User: The target is the KfrA N-terminal DNA-binding domain-containing protein from Pseudomonas, possibly just one domain of it. The site is a helical stretch mixing hydrophobic and charged side chains.

Target: MARGGINKAIVQKARESLLARGENPSIDAVRIELGTTGSKTTIHRYLKEIEDFDPRPRASRERLSDELTELVAGLLERMTEEGGEALAYAQARFDEQRGEMEQKLDGLSAELTSLQRE

Starting binder, an 86-residue minibinder: SEAEENAGLSPEEREARRAFQDELFVRLKRIMRLVNGLAPADNRYVRRLNELFDRFKSLRANGGSNKALNITVAEMIFTAEALLAQ

Folding the sequences together gives this model.
Amino acid sequence: MARGGINKAIVQKARESLLARGENPSIDAVRIELGTTGSKTTIHRYLKEIEDFDPRPRASRERLSDELTELVAGLLERMTEEGGEALAYAQARFDEQRGEMEQKLDGLSAELTSLQRE
Amino acid sequence: SEAEENAGLSPEEREARRAFQDELFVRLKRIMRLVNGLAPADNRYVRRLNELFDRFKSLRANGGSNKALNITVAEMIFTAEALLAQ
Repeated sequence: MARGGINKAIVQKARESLLARGENPSIDAVRIELGTTGSKTTIHRYLKEIEDFDPRPRASRERLSDELTELVAGLLERMTEEGGEALAYAQARFDEQRGEMEQKLDGLSAELTSLQRE
Repeated sequence: SEAEENAGLSPEEREARRAFQDELFVRLKRIMRLVNGLAPADNRYVRRLNELFDRFKSLRANGGSNKALNITVAEMIFTAEALLAQ
């Protein structure tokens, strides 16, 4: 696309292609998808327009959240059928990280309470 | 590594393992399409999911072990559950 080749429709097509591959449709990713000839500012403007005017109703967003829930549950089931070792390992790591986060939050809450007394 | 894990497998076992890894990739692409299209990019769980999916893709491309791939998928499952619980 040599002249006037970057438009909203082309940016939208690049965005949809990235999403179909499971990729983050960042400005840089879209620009690379388009062959790195477009202005980042122009791409950013079109992406904002596409994302800000989401025509999906609230019920549609709730169905997408339900769809995500179903996909995650199905993947969990499939991993369980394969064997639970990876799940057990990841669960232990996740629980450890959550415990570290809770400990940090408790410390910050105590610090905040102490500062508020002054 | 993948090569070390495959050394003791029959051809049928290697094919089944690859088919399972391919199935995981398809399932993860569907999940990430919704994550990246539905949730704000600056959400900490969305960022973590993208990091994990990049790790999964890198492991596949560079001959990473099946064990490492499966652990990455499991981490993605728990991270996605945390995202949905918000």

Reply: All structures and outcomes here are computed, not measured. Each trial modifies the current lead, initially this starting binder.

User: Would N66H change how the binder holds the target?

Reply: No, predicted binding is essentially unchanged. Asn66, on binder helix 4, has no steady contact, and histidine only grazes target Glu82. The lead stays.

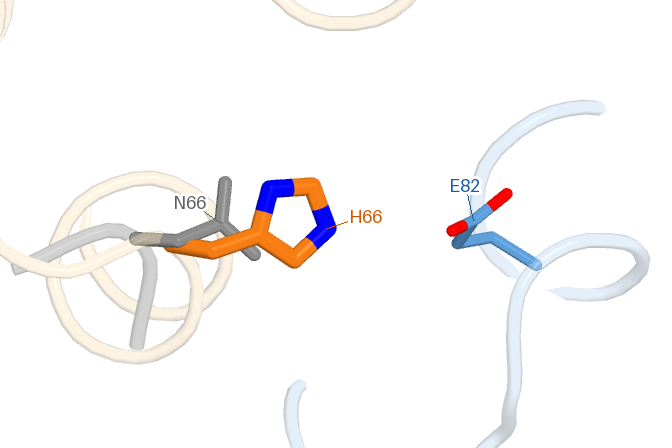
N66H near target Glu82, with the old side chain gray, the new one orange and target residues blue. In every panel, a dashed line is a polar contact in that particular model; the text goes by what most predictions agree on, which may be fewer bonds.

User: I only have budget for improvements. Does R44K qualify?

Reply: It doesn't; predicted binding is flat. On helix 3, lysine rests against target Met101, which arginine only brushes, but binder Lys29 and Lys57 lose their contacts. The lead stays.

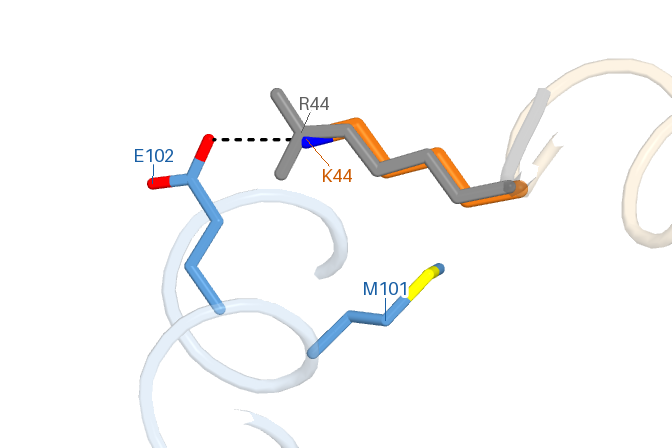
R44K with target Met101 and Glu102.

User: Is M32L+N70F+I77W+L84W better or worse?

Reply: Far worse, with no reliable pose predicted. In the lead, binder Asn70 and Ile77 meet target Met79, and binder Leu84 meets target Leu68. Three large rings may crowd helix 4's binding face, though no mutation is isolated.

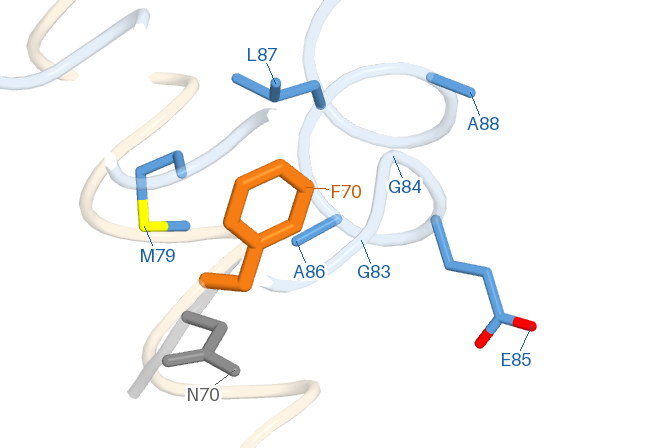
N70F, laid onto the earlier pose, with target Met79, Ala86 and Leu87.

User: Pick the word for A7G+K57T+S58D+V73L: stronger or weaker?

Reply: Much weaker, the prediction says, and the pose is uncertain. Binder Lys57 gives up a salt bridge to target Glu23, and Val73 grows beside target Leu75 and Met79. Either could matter.

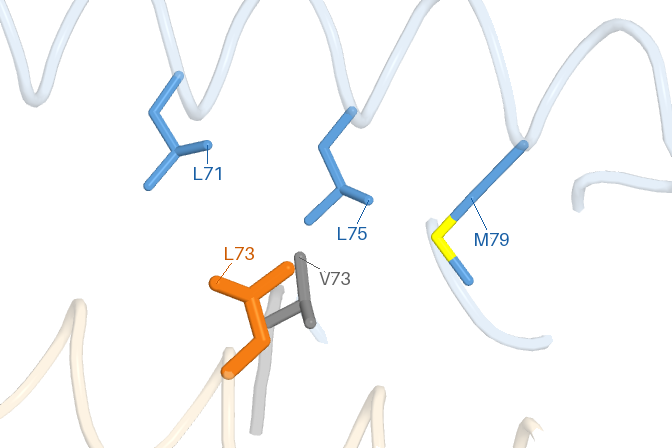
V73L with target Leu71, Leu75 and Met79.

User: Is it correct that L34A outperforms the current lead?

Reply: Incorrect; it is predicted to underperform badly, without a dependable pose. Leu34, on binder helix 2, lies against target Glu67 and Leu68. Alanine is probably too short to cover that surface.

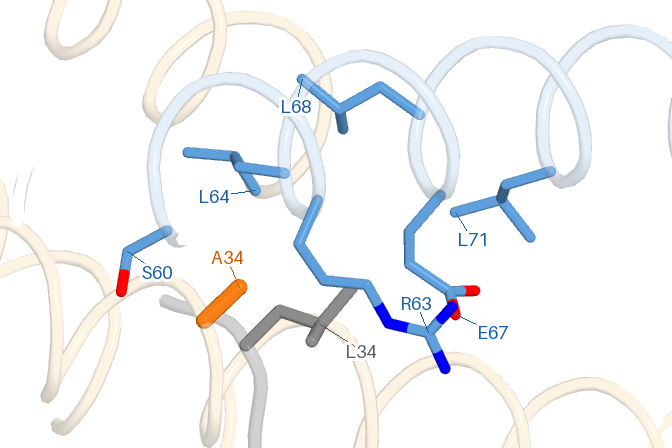
L34A with target Leu64, Glu67, Leu68 and Leu71.

User: With I31Y, would the complex be more or less stable?

Reply: Far less stable in the prediction, with no convincing pose. Binder Ile31 nestles among target Leu68, Leu71, Val72 and Leu75. A large ring with a polar tip plausibly fits that greasy patch poorly.

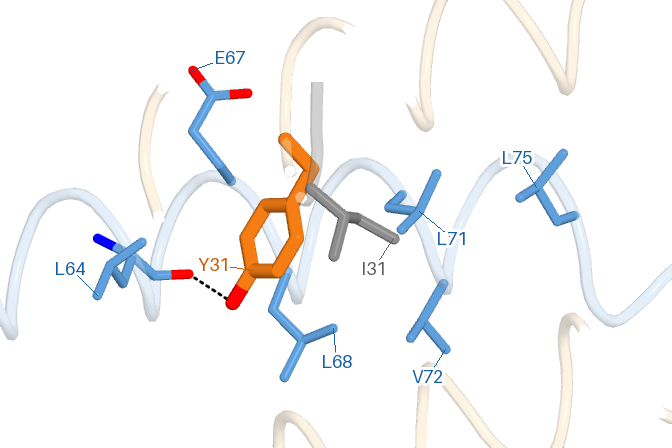
I31Y with target Leu68, Leu71, Val72 and Leu75.

User: Would R27L+I71R+E75N+F78E bind any differently?

Reply: Yes, it is predicted to bind more weakly. Binder Leu27 keeps target Leu75 and removes a like-charge pairing with target Arg78. But helix 4's Ile71 and Phe78, once charged, lose their packing along target Ala86 to Phe94, which may outweigh that relief.

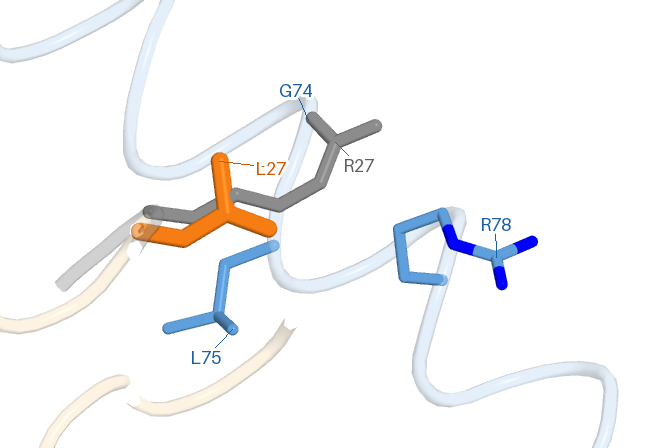
R27L with target Gly74, Leu75 and Arg78.

User: Does E81M earn a place in my budget?

Reply: No, computed binding is level. Binder Glu81 skims target Val72 and Leu76, and methionine skims only Val72, adding no real packing. The lead stays.

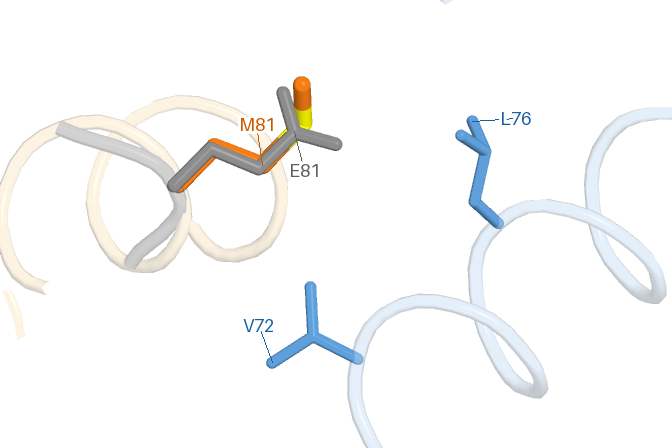
E81M with target Val72 and Leu76.

User: Tell me whether E23Q+L34V+N50S+V73W is better or worse.

Reply: Much worse, and the predicted pose is unreliable. Binder Glu23 loses the charge that pairs with target Arg78, Leu34 shortens again, and Val73 becomes bulky. Their effects cannot be separated.

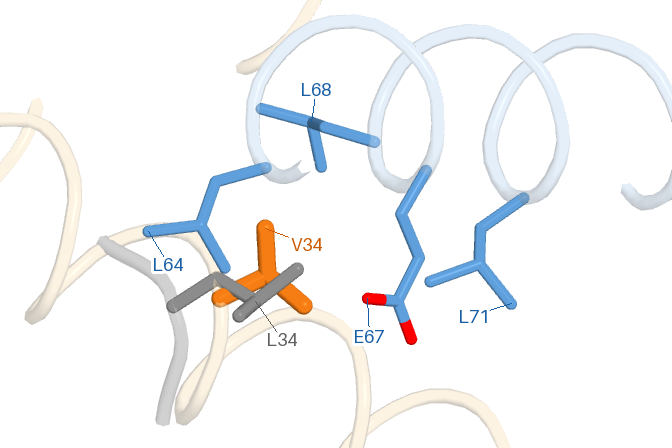
L34V with target Leu64, Glu67, Leu68 and Leu71.

User: Stronger or weaker for E23M+V35I+I71V+A82V?

Reply: Predicted to be far weaker, with no settled pose. The salt bridge to target Arg78 is again forfeited, while binder side chains facing target Leu68, Tyr89 and Phe94 change size. The cause remains unclear.

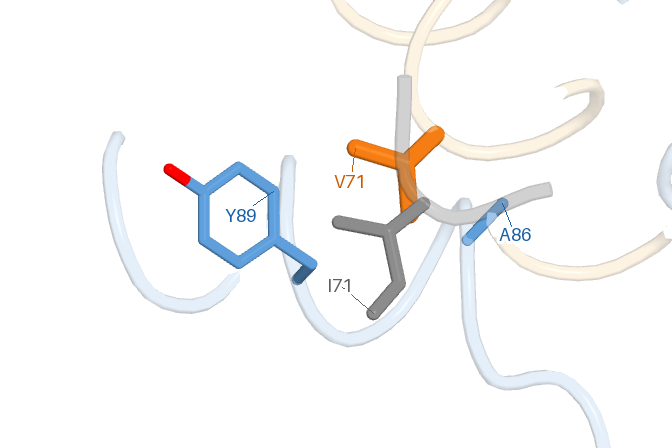
I71V with target Ala86 and Tyr89.

User: Does I71L outperform the current lead?

Reply: No, predicted performance is on par. Leucine keeps target Tyr89 but lets go of Ala86, while binder Glu75 gains a salt bridge to target Arg93. The lead is still the starting binder.

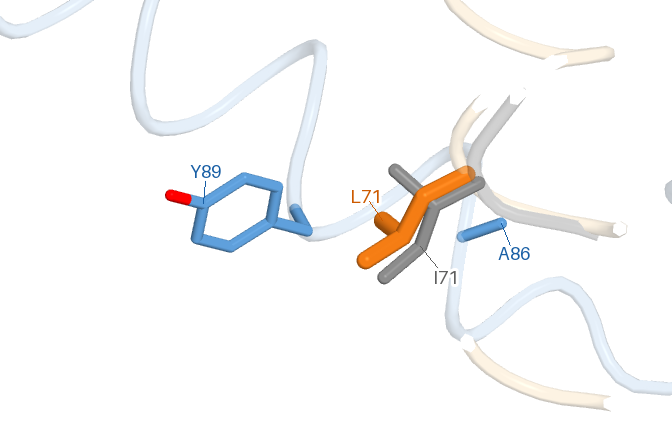
I71L with target Ala86 and Tyr89.

User: Would A74G make the complex more or less stable?

Reply: More stable, as modelled, so it becomes the current lead. Binder Ala74 presses on target Ala86 and Leu87; glycine only brushes Leu87 and Ala90. However, binder Lys67 now reaches target Tyr89, Ile71 reaches Ala90, and Arg48 hydrogen-bonds to Gln97. Glycine usually costs helix stability, but dropping the methyl may let helix 4 settle closer.

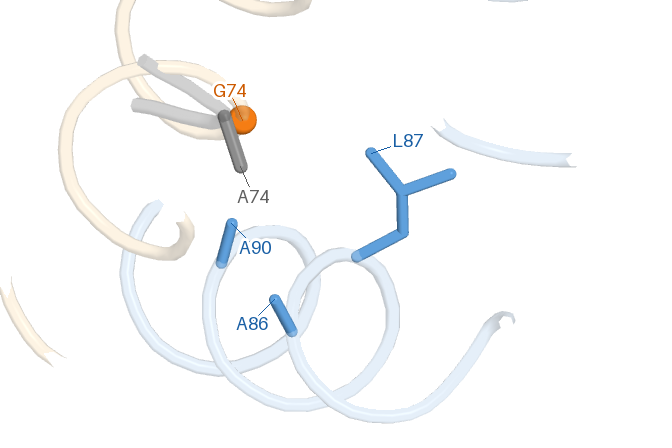
A74G with target Ala86, Leu87 and Ala90.

User: Would I31L alter binding?

Reply: Yes, predicted binding is far weaker. The binder adopts another pose, with residue 31 leaving the patch around target Leu71 for Leu108. Side-chain shape seems to matter in this background, though the contacts don't explain so large a shift.

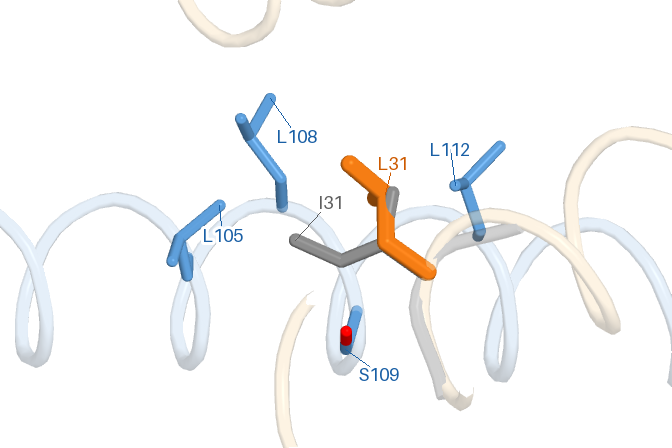
I31L with target Leu105, Leu108, Ser109 and Leu112, the old binder laid onto the new pose.

User: Is R27W+R44T+I71Y+T79E worth my budget?

Reply: No, predicted binding goes down. Binder Trp27 spreads over target Leu71, Gly74 and Leu75, but Tyr71 keeps only target Ala90, and binder Lys67 and Arg48 lose their recently gained contacts. Those losses may dominate.

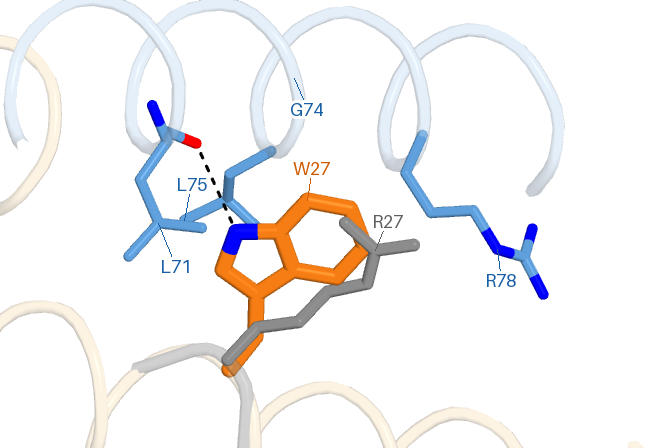
R27W with target Leu71, Gly74, Leu75 and Arg78.

User: Better or worse with F20R+R44E+R48L+A80E?

Reply: Far worse, by prediction. Binder Phe20 covers target Arg78, Met79 and Glu82, whereas arginine scarcely reaches them, and binder Leu24 and Arg27 lose packing too. New helix 3 contacts with target Phe94 and Met101 apparently don't compensate.

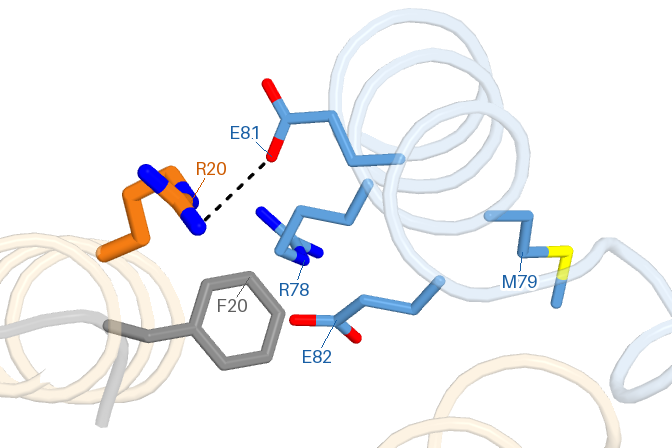
F20R with target Arg78, Met79 and Glu82.

User: And I31L+G37A+L38Y+N66H, stronger or weaker?

Reply: Stronger in the prediction, and all four join A74G in the current lead. Binder Tyr38 keeps leucine's contacts with target Arg61 and Leu64, adds Ser65 and Leu68, and hydrogen-bonds to Arg61. Binder Ala37 gains target Leu64, His66 hydrogen-bonds to Glu82, and Leu31 retains only Leu71.

Separately, I31L fares badly and N66H is neutral in the starting binder. Positions 37 and 38 may therefore anchor helix 2 enough to accommodate Leu31, but neither is tested alone.

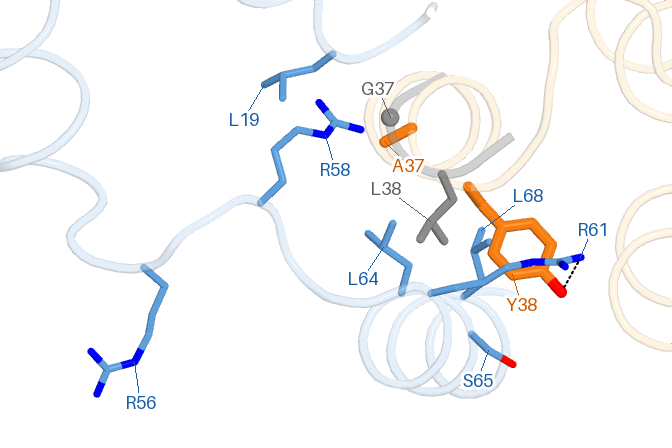
L38Y and G37A with target Arg61, Leu64, Ser65 and Leu68.

User: Is it correct that R55K+K67M+A80G+E81K outperforms the current lead?

Reply: Incorrect; it is predicted to underperform. Binder Lys55 avoids a like-charge approach to target Arg93, but Met67 trades a salt bridge with target Glu85 and packing on Tyr89 for packing on Glu85 and Ala86. Binder Ala37 and Tyr38 also lose contacts, so the damage may be distributed.

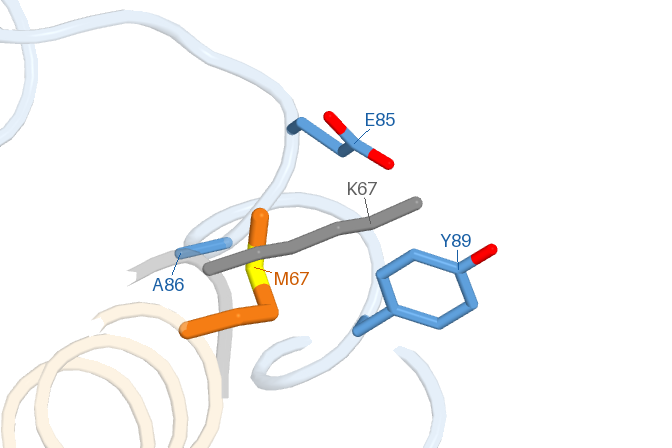
K67M with target Glu85, Ala86 and Tyr89.

User: Which design is best overall?

Reply: The one carrying I31L+G37A+L38Y+N66H+A74G. It is predicted to bind far better than the start, with a confidently modelled interface.

Final binder: SEAEENAGLSPEEREARRAFQDELFVRLKRLMRLVNAYAPADNRYVRRLNELFDRFKSLRANGGSHKALNITVGEMIFTAEALLAQ

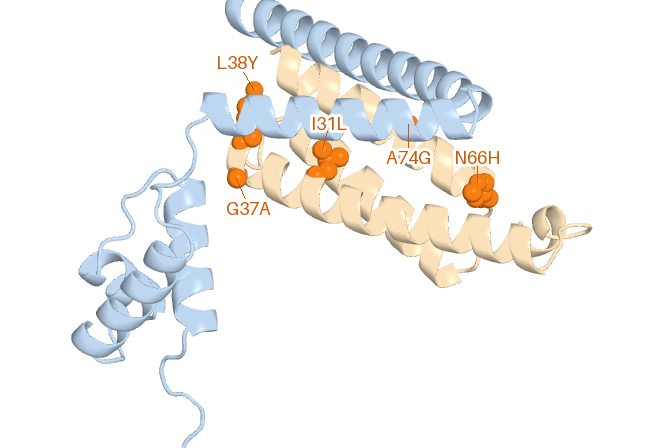
The final complex, with the target pale blue, the binder pale orange and changed side chains as orange spheres.

User: What does this target want from a binder?

Reply: The predictions favor hydrophobic coverage by helices 2 and 4. On binder helix 2, that means Phe20 and Leu24 against target Met79, an aliphatic residue at 31 against Leu71, Leu34 against Leu68, and Ala37 with Tyr38 around Arg61 and Leu64. On helix 4, it means Ile77 against target Leu75, Leu76 and Met79, Ile71 against Tyr89, Phe78 against Leu87 to Phe94, and glycine at 74.

Polar pairs border this core: binder Glu23 with target Arg78, His66 with Glu82, Lys67 with Glu85, and Glu75 with Arg93. Their individual worth is uncertain.

The predictions disfavor alanine at binder position 34, tyrosine at 31, and leucine at 31 without the accompanying mutations. Less certainly, since these appear only in combinations, they disfavor charges at 20, 71 or 78 and bulky rings at 70, 73, 77 or 84.